Reading a nanobody interface on a nucleotidyltransferase family protein, substitution by substitution

The most distinctive residue of this site is a histidine on a helix of the target, a ring that can both stack against greasy side chains and hydrogen-bond to polar ones. The target is a nucleotidyltransferase family protein from Longimicrobium sp., and the binder is a nanobody. Structures and outcomes alike are computed: each effect below comes from a model's scoring of a predicted complex, and no experiment has confirmed any of it. Numbering simply runs along each chain as shown, so it won't match the usual antibody schemes.

Target: MIVGIVLAAGLSRRMGEPKAFLRAGEGTFLDRVVHALGAACDRVIVVTGPDDQPAAHDIREAATRLGASVAINPDRGSPQLRSLQAGLAAVPPETRAVIACPVDIPDVTPDLALQLARVFSESGAPVVLPSRAGKHGHPVLFARSVFAELARTDLPEGARTVVHAHLGELREVPVDALPADVDTPADYRRWREAACPSG
Starting nanobody: QVQLVEYGGGSVQAGGYLRLSCVASGSFSSIFIMGWYRQAPGKERELVASILVNGSTYYADSVKGRFTISRDNAKNTVYLQMNSLKPEDTAVYYCAAKRLRGDPRYYWGQGTQVTVSS

In silico complex, binder last:
């Protein structure tokens, strides 16, 4: 069993509106990330913030309508690792791996997630992730063998600490471009111009 | 338990069009995703297009702007309209469907041949 974890608990302070609901063609960022992970995974969990966080309730309702389940990161404003940990606590006990992706990465594709899952099924690697020009990106597959490491409270670089501990064992999926995050209105404008060039 | 049957394959000349359909039978409630994969001789099966329960779509770069996926939930049917066909589109096309609840396995059709001649 491979479980997808969508990290959607961010406050979106720099964007000024919920990133999960930014438009991406005919759908939203949430639609795209759940689509991509759902193609490769047996379950998808969307991690949201607590009820008093703006848009959290609406994100949970949208995730449920897509057929995903929901986990809550109760620690408002916490680092993204805390949301990953909330997702990990909610996976079924038979889970062999998770594929984690922030909701603000709209260029993640079903094909990329399927490639990560295939590489894991063939290799059993503790970490599988896309790479380009010496850089690593999202989504990231974490095998069950590293769940305890990800659950620690003393990770100075968050999930990257675990990735760096496994550099000799991880598997890379080469890509032409790493899926980029969209964090600010300027990022969103650039992303929209690239996705829909004038023409 | 669930069967998918493809229709509409065949031979056309380059620049032509075909419309594939895939009819689902059996218990098909709560389908998360339906889509089309293809496999050319000597190549790996690749995702061509997929559509979510809410109508959101994905297309491979090689077919963007030429192919359109749609679904009719009342008929349990997914369609692939293939325009401006190229010889590179020659493959066996497979319908696929999946849930995120209950049994999450992919269900596959038997495949339908599409041949595009120069």
């Amino acid at each position: 069993m491979i479980v997808g974890i969508v990290l959607a608990a961010g406050l979106s302070r720099r964007m000024g509106e919920p990133k999960a609901f930014l438009r991406a063609g005919e759908g939203t960022f949430l639609d795209r990330v759940v689509h991509a992970l759902g193609a490769a995974c047996d379950r998808v969990i969307v991690v949201t913030g607590p009820d008093d966080q703006p848009a959290a309730h609406d994100i949970r309702e949208a995730a449920t309508r897509l057929g995903a389940s929901v986990a809550i990161n109760p620690d408002r404003g916490s680092p993204q690792l805390r949301s990953l940990q909330a997702g990990l606590a909610a996976v079924p006990p038979e889970t062999r791996a998770v594929i984690a992706c922030p909701v603000d990465i709209p260029d993640v594709t079903p094909d990329l997630a399927l490639q990560l899952a295939r590489v894991f099924s063939e290799s059993g690697a503790p970490v599988v992730l896309p790479s380009r020009a010496g850089k690593h990106g999202h989504p990231v597959l974490f095998a069950r063998s590293v769940f305890a490491e990800l659950a620690r409270t003393d990770l100075p670089e968050g999930a990257r600490t675990v990735v760096h501990a496994h550099l000799g064992e991880l598997r890379e999926v080469p890509v032409d471009a790493l899926p980029a995050d969209v964090d600010t209105p300027a990022d969103y404008r650039r992303w929209r111009e690239a996705a829909c060039p004038s023409g | 338990q669930v069967q998918l049957v493809e229709y509409g394959g065949g031979s056309v000349q380059a620049g032509g069009y075909l419309r594939l359909s895939c009819v689902a039978s059996g218990s098909f409630s709560s389908i998360f995703i339906m889509g089309w994969y293809r496999q050319a001789p000597g190549k790996e099966r690749e995702l061509v297009a997929s559509i979510l329960v809410n109508g959101s779509t994905y297309y491979a770069d090689s077919v963007k702007g030429r192919f359109t996926i749609s679904r009719d939930n009342a008929k349990n049917t997914v369609y692939l309209q293939m325009n401006s066909l190229k010889p590179e589109d020659t493959a066996v096309y497979y319908c696929a469907a999946k849930r995120l609840r209950g049994d999450p396995r992919y269900y596959w059709g038997q495949g339908t041949q599409v041949t595009v001649s120069s």

That histidine is H35. In the starting design, I33 in CDR1 and L52 in CDR2 pack on it, and S50 in CDR2 hydrogen-bonds to it. Nearby, F32 (CDR1) lies on the target's V34 and G38, N54 (CDR2) hydrogen-bonds to D31, and V53 (CDR2) touches L66. Y58 (CDR2) and the framework residue L47 cover P110. CDR3 handles the far side: L100 packs on V44 and G67, R101 on G67, and P104 on D42, while the backbone of G102 hydrogen-bonds to R43. The side chains of K98 and Y106 hydrogen-bond to the target's backbone, K98 at G38 and C41, Y106 at A39.

The first variant makes two CDR2 substitutions, N54F and S56T. It is expected neither to help nor to hurt, so the starting design stays the best design so far. N54 gives up its hydrogen bond to D31, and F54 packs on R65 and L66 instead. S56 had only grazed D31 and H35; T56 packs on R32. Elsewhere Y58 picks up D111, and K98 loses its bond to the backbone of G38. A plausible reading is that the new nonpolar contact roughly pays for the lost polar one.

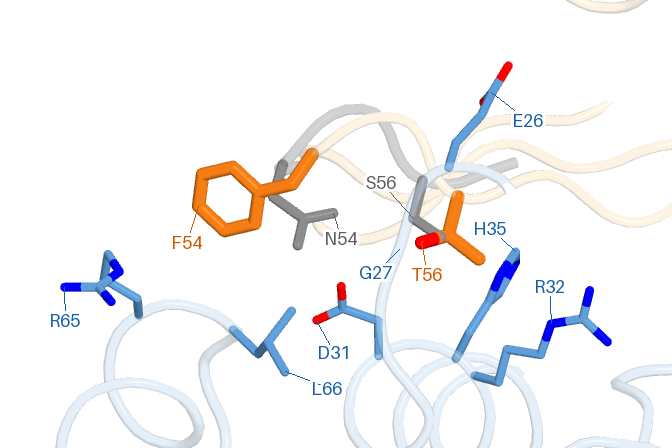
Close-up of N54F and S56T, with the old side chains gray, the new ones orange and the target's E26, G27, D31, R32, H35, R65 and L66 in blue. In every panel, a dashed line is a polar contact in that particular model; only those that persist from model to model count as bonds in the text.

The next variant combines F32G in CDR1, S50A and L52I in CDR2, and R101K in CDR3. It is predicted to bind far worse and is dropped. The model settles on no reliable placement, so there are no new contacts to read. What was at stake is clear: F32 on V34 and G38, S50 bonded to H35, L52 packed on H35, and R101 on G67. Glycine has no side chain to replace the phenylalanine ring, and alanine can't replace serine's hydroxyl; either may matter, but the four changes can't be separated.

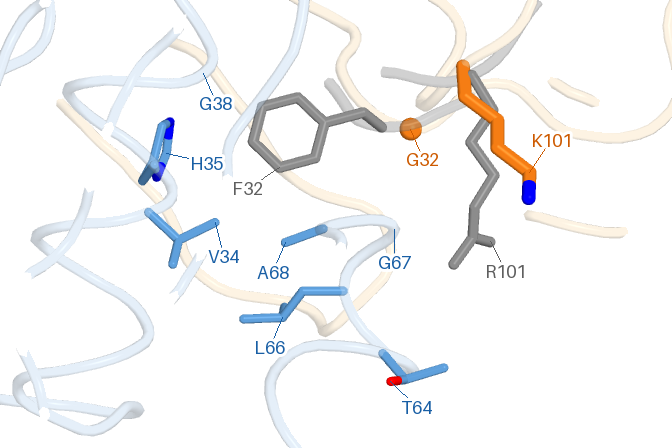
Close-up of R101K and F32G, the variant laid onto the earlier design's pose, with the target's V34, H35, G38, T64, L66, G67 and A68.

Two CDR3 substitutions come next, L100F and G102D. This variant is computed to be unfavorable, and the best design so far is unchanged. F100 keeps the old contacts with V44 and G67 and adds G38 and R43, so the larger ring reaches more of the target without any predicted benefit. G102 had a backbone hydrogen bond to R43; D102 holds no lasting contact. That lost bond may contribute, but the contacts don't settle which change does the harm.

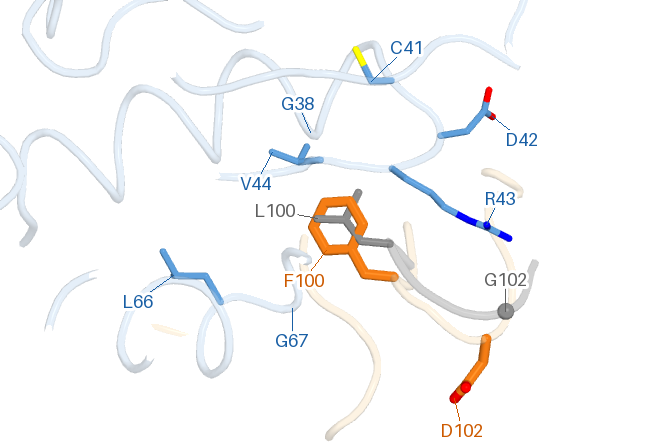
Close-up of L100F and G102D, with the target's G38, C41, D42, R43, V44, L66 and G67.

L52F in CDR2 is then paired with L100G in CDR3. The pair is much less likely to bind, by the model, and is not kept. Before the change, L52 packs on H35 and L100 on V44 and G67; afterward the model can't place the interface with any confidence. Glycine offers no side chain to cover V44 and G67, which probably hurts, though the share owed to L52F is unknown.

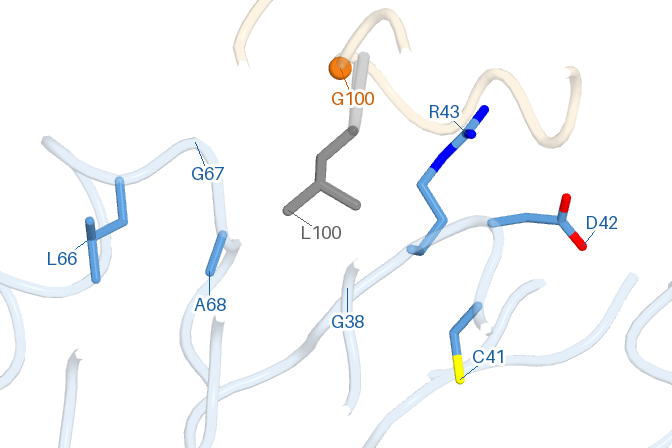
Close-up of L100G, the variant laid onto the earlier design's pose, with the target's G38, C41, D42, R43, L66, G67 and A68.

Another variant joins S50V in CDR2 to L100F in CDR3. It is expected to hurt badly, and the starting design remains the best design so far. S50 had been hydrogen-bonded to H35, and L100 had packed on V44 and G67, but the predicted arrangement of the variant is too uncertain to say what replaces them. Valine is close to serine in size yet has no hydroxyl, so H35 would likely lose its polar partner here.

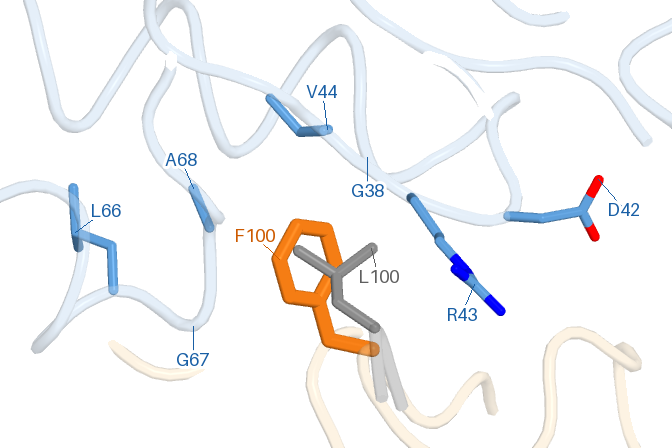
Close-up of L100F, with the target's G38, D42, R43, V44, L66, G67 and A68.

L52H in CDR2 and P104D in CDR3 are tried together. The result is computed to be strongly unfavorable, and neither substitution is carried forward. L52 had packed on H35 and P104 on D42, and the model offers no dependable pose for their replacements. Aspartate at 104 would put a negative charge where the design faces the target's own negative D42, a likely source of repulsion. How much L52H adds can't be told.

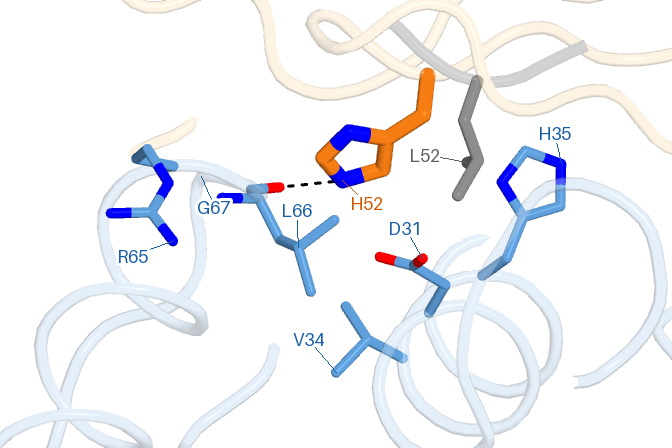
Close-up of L52H, with the target's D31, V34, H35, R65, L66 and G67.

L52 changes again, this time as L52W, alongside R101H in CDR3. This variant is predicted to bind far worse, and it is set aside. The old contacts were L52 on H35 and R101 on G67; the new ones can't be read, because the predicted complex isn't trustworthy. Tryptophan is much bulkier than leucine and may simply not fit beside H35, but R101H could share the blame.

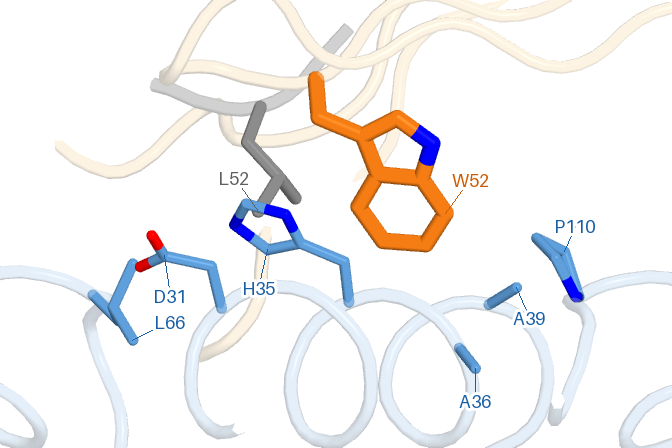
Close-up of L52W, with the target's D31, H35, A36, A39, L66 and P110.

S30G in CDR1 is combined with S56L in CDR2. The pair is computed to be favorable and becomes the best design so far, so G30 and L56 are carried forward. Position 30 has no steady contact with the target before or after. At 56, serine had hardly touched D31 and H35, whereas leucine packs on D31, R32 and H35. Y37, a framework residue, also gains packing on L114. Leucine's larger nonpolar surface is the likelier source of the gain, though S30G was never tested apart from it.

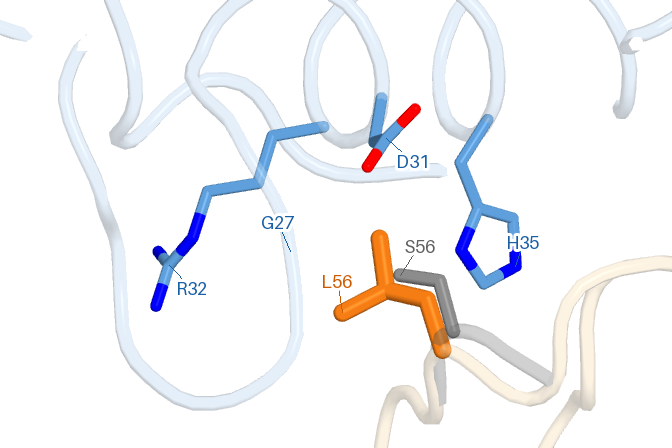
Close-up of S56L, with the target's G27, D31, R32 and H35.

Built on that design, the next variant carries I33L in CDR1 and R101Q in CDR3. It is more likely to bind, by the model, and it replaces the best design so far; L33 and Q101 stay in. I33 packs on H35, and L33 keeps that while adding A39. R101 had hydrogen-bonded to the backbone of T64 and packed on G67, while Q101 makes only light contact with R43 and G67. The loss of contact at 101 looks like a cost, but glutamine is neutral, and removing a positive charge near the target's R43 may more than compensate. The two effects are not separated.

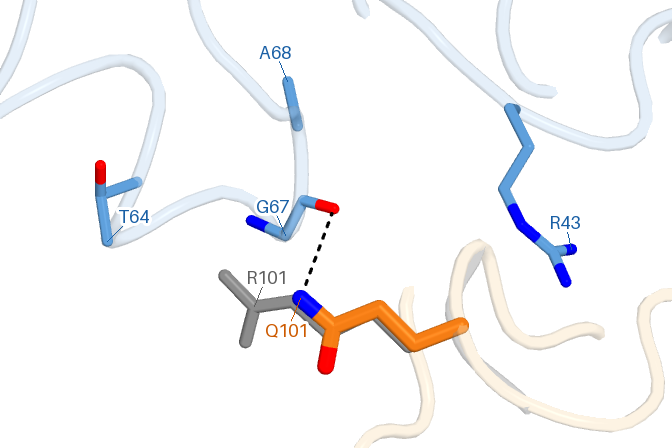
Close-up of R101Q, with the target's R43, T64, G67 and A68.

Four substitutions follow at once: F28I in CDR1, S50T and V53G in CDR2, and P104V in CDR3. The variant is expected to help, and it is the new best design so far, with all four carried forward. Position 28 doesn't steadily touch the target either way. T50 keeps the hydrogen bond to H35, and V104 still packs on D42. V53 loses its packing on L66, as does L52, and G53 makes no steady contact. K98 regains its bond to the backbone of G38 but no longer packs on A39, and the backbone bond from G102 to R43 disappears. These contacts don't explain the improvement; they show only that threonine, which retains serine's hydroxyl, is tolerated opposite H35.

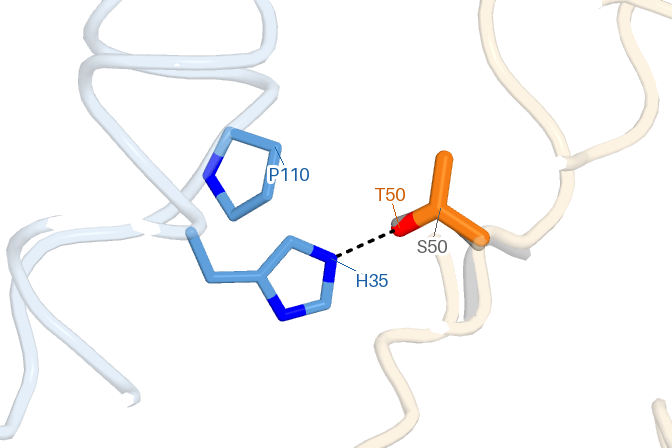
Close-up of S50T, with the target's H35 and P110.

From there, T50L, N54S and T57L in CDR2 are joined by V104S in CDR3. This variant is predicted to bind worse, and the best design so far stands. T50 loses its hydrogen bond to H35, and L50 packs on P110 instead. N54 loses its bond to D31, with S54 finding no steady partner. Position 57 goes from a light touch on H35 to nothing lasting. S104 still packs on D42 and adds a hydrogen bond to it, and the backbone of G102 bonds R43 again, but L100 lets go of G67. The polar contacts lost at H35 and D31 probably outweigh those gained in CDR3.

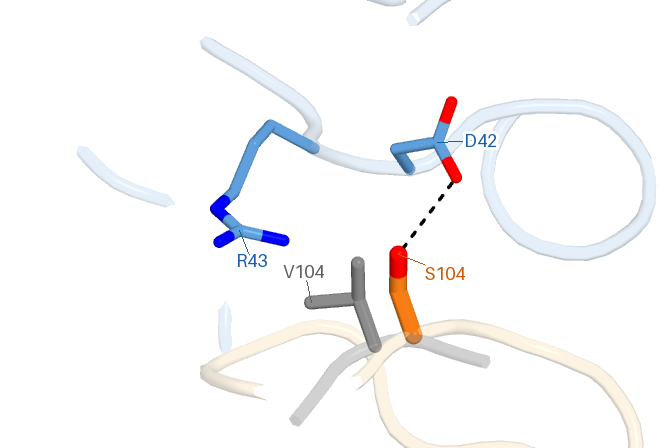
Close-up of V104S, with the target's D42 and R43.

The next set is L33I in CDR1, T50S in CDR2, and R99K and L100S in CDR3. It is computed to be highly unfavorable, and none of it is kept. I33 packs on H35 and A39, and S50 still hydrogen-bonds to H35, so those places look intact. R99 had only brushed D42, and K99 has no steady contact. The visible damage is at 100: leucine packs on G38, R43, V44 and G67, while serine holds only G67. Q101 also loses its hydrogen bond to the backbone of G67 and its packing there. Serine is probably too small and too polar for the nonpolar job at 100.

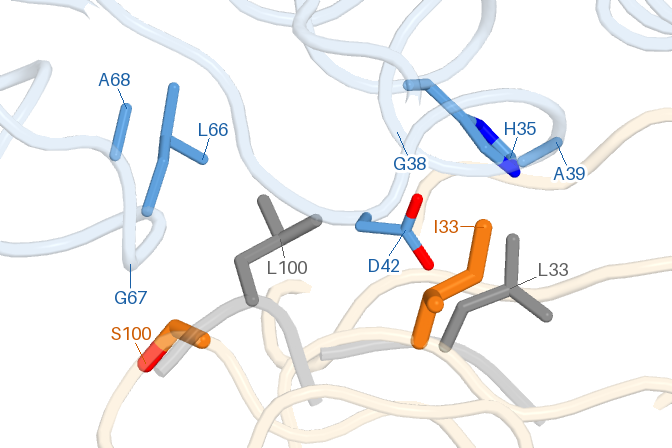
Close-up of L100S and L33I, with the target's H35, G38, A39, D42, L66, G67 and A68.

L52F and L56F, both in CDR2, make up another variant. It is much less likely to bind, by the model, and both leucines remain. F52 still packs on H35 and adds D31. F56 keeps R32 and H35 but gives up the E26 and D31 contacts that L56 makes, and Y58 loses D111. Two bulky rings placed close together around H35 may crowd the site, although the contacts alone don't account for so large a drop.

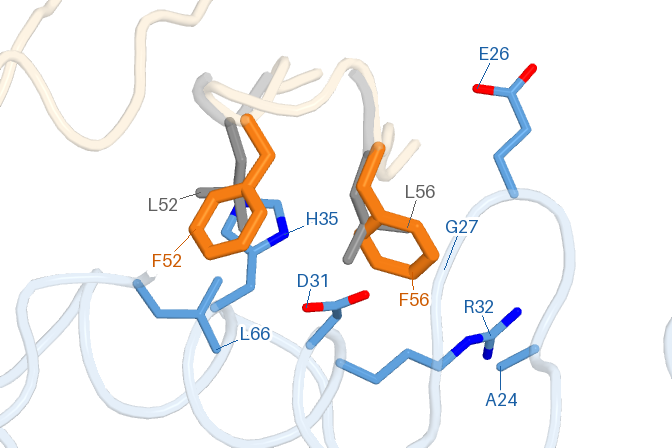
Close-up of L56F and L52F, with the target's A24, E26, G27, D31, R32, H35 and L66.

F32M in CDR1 is then tried with L52I in CDR2. The outcome is expected to hurt, though less severely than the previous one, and the best design so far holds. I52 packs on H35 just as L52 does. F32 had covered V34 and G38; M32 leaves both and packs on L66. Some contacts are gained: T50 packs on H35, K98 bonds to the backbone of D42, and the backbones of L100 and V44 pair. Giving up the aromatic ring over V34 and G38 is a reasonable suspect, but L52I isn't cleared.

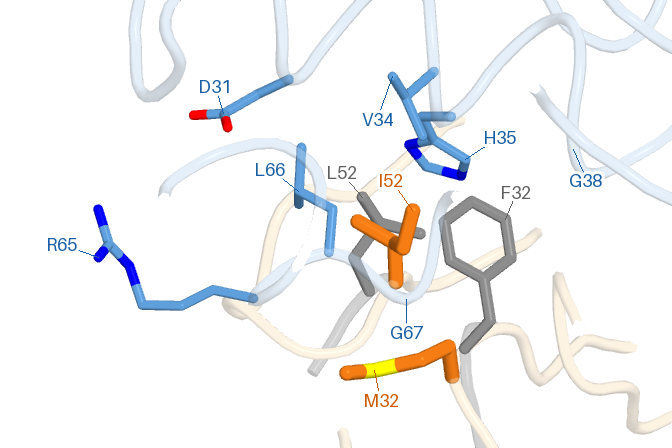
Close-up of F32M and L52I, with the target's D31, V34, H35, G38, R65, L66 and G67.

A broader variant takes G55H, T57F and Y58T in CDR2 together with L100V in CDR3. It is predicted to bind far worse and goes no further. Its pose is too unsure to give new contacts. G55 and T57 had made only slight contact, with E26 and H35 respectively, but Y58 packs on T109, P110 and D111, and L100 on G38, R43, V44 and G67. Threonine is much smaller than tyrosine and lacks its ring, so that patch would probably be left poorly covered.

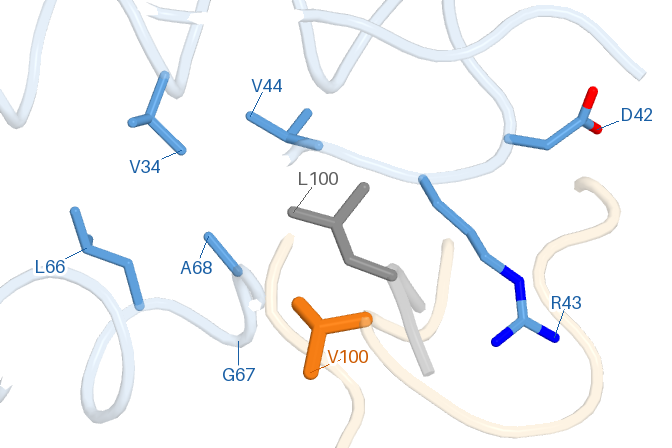
Close-up of L100V, the variant laid onto the earlier design's pose, with the target's V34, D42, R43, V44, L66, G67 and A68.

F32L in CDR1 and N54S in CDR2 come as a pair. They are computed to be strongly unfavorable, so F32 and N54 stay. L32 retains V34 and G38 and even adds L66, while S54 only skims E26 and D31 where N54 had a hydrogen bond to D31. L52 gains packing on D31. The changes spread into CDR3: L100 loses G38, V104 loses D42, and Y106 loses its bond to the backbone of A39. R105 now bonds to the backbone of D42 but sits close to R43, and those like charges may be part of the penalty.

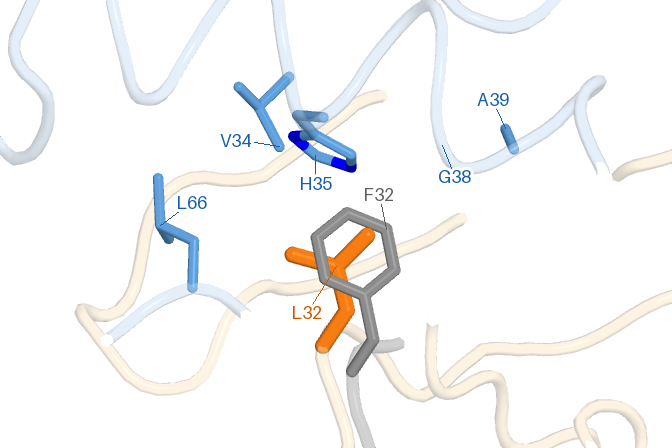
Close-up of F32L, with the target's V34, H35, G38, A39 and L66.

L100F returns in CDR3, now next to Q101R. This variant is expected to hurt badly, and L100 and Q101 are retained. F100 packs on G38, V44 and G67 but drops R43. Q101 had hydrogen-bonded to the backbone of G67 and packed there; R101 bonds to the backbone of T64 instead. F32 shifts from G38 toward L66. Restoring a positive charge in the neighborhood of R43 is a likely cost, with L100F as a possible partner in it.

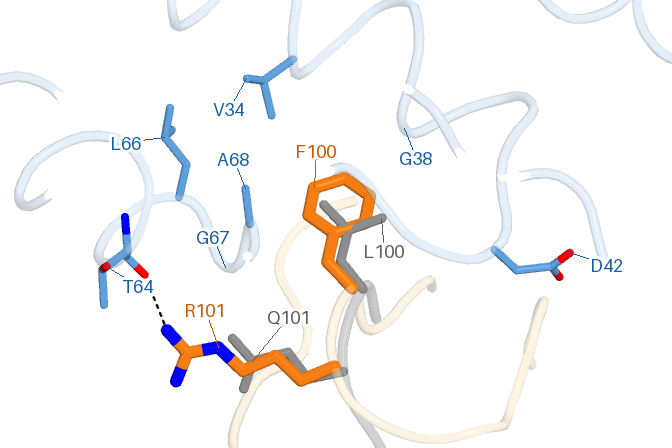
Close-up of L100F and Q101R, with the target's V34, G38, D42, T64, L66, G67 and A68.

T50I and L52I, both in CDR2, are tested together. The variant is much less likely to bind, by the model, and is not adopted. I52 packs on H35 as leucine did. I50 packs on H35 and P110, but it can't make the hydrogen bond to H35 that T50 provides. That missing polar contact is the clearest change, and probably an important one.

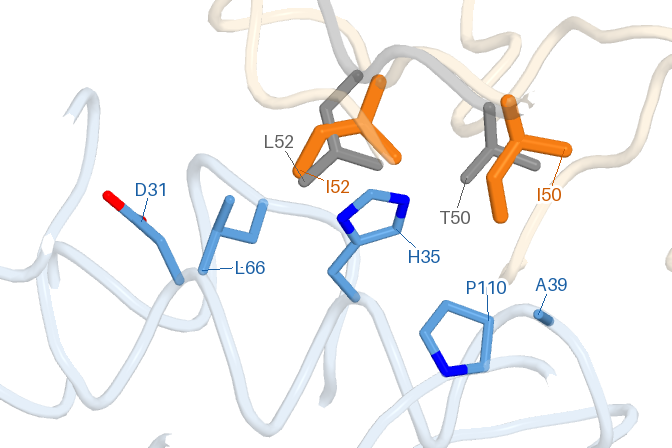
Close-up of T50I and L52I, with the target's D31, H35, A39, L66 and P110.

The best design overall is therefore the one carrying F28I, S30G, I33L, S50T, V53G, S56L, R101Q and P104V. It is predicted to bind far better than the starting nanobody, and its modelled interface is confident.

Final nanobody: QVQLVEYGGGSVQAGGYLRLSCVASGSISGIFLMGWYRQAPGKERELVATILGNGLTYYADSVKGRFTISRDNAKNTVYLQMNSLKPEDTAVYYCAAKRLQGDVRYYWGQGTQVTVSS

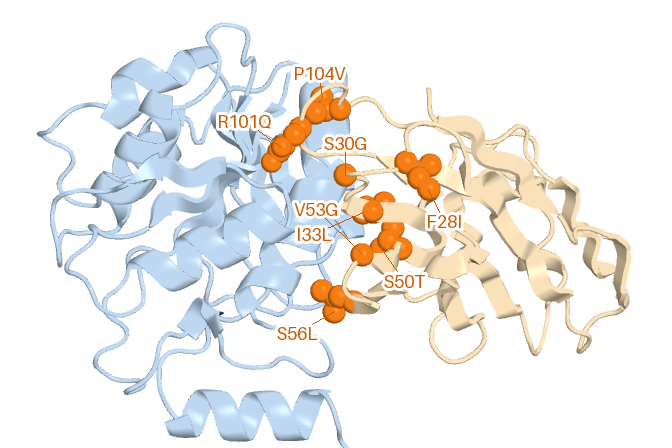
The whole final complex, with the target in pale blue, the binder in pale orange, and the side chains that differ from the start as orange spheres.

What does this target want from a binder? The predictions favor treating H35 as a residue with two needs. Position 50 should carry a small side chain with a hydroxyl, serine or threonine, since every variant with alanine, valine, leucine or isoleucine there fares worse. Position 52 favors leucine: isoleucine, phenylalanine, tryptophan and histidine all appear only in losing combinations, though always with partners. Leucine at 56 suits the D31, R32 and H35 surface, and phenylalanine there is doubtful.

Around that center, the predictions favor phenylalanine at 32 over V34 and G38, leucine at 33 against A39, and tyrosine at 58 over T109, P110 and D111. Asparagine at 54 is a sensible partner for D31, though its bond isn't indispensable, since N54F with S56T comes out even. In CDR3, leucine at 100 is the side chain to keep; phenylalanine, glycine, serine and valine all sit in variants that lose. A neutral glutamine at 101 looks better than a positive charge near R43, and valine at 104 looks safer than aspartate facing D42. K98 and Y106 were never changed, so their bonds to the target's backbone are worth keeping but untested.

Most of these substitutions were made in company, so these are preferences rather than proofs. The things to avoid are losing the hydroxyl at 50, forcing large rings in at 52, shrinking 100, and adding like charges beside R43 or D42.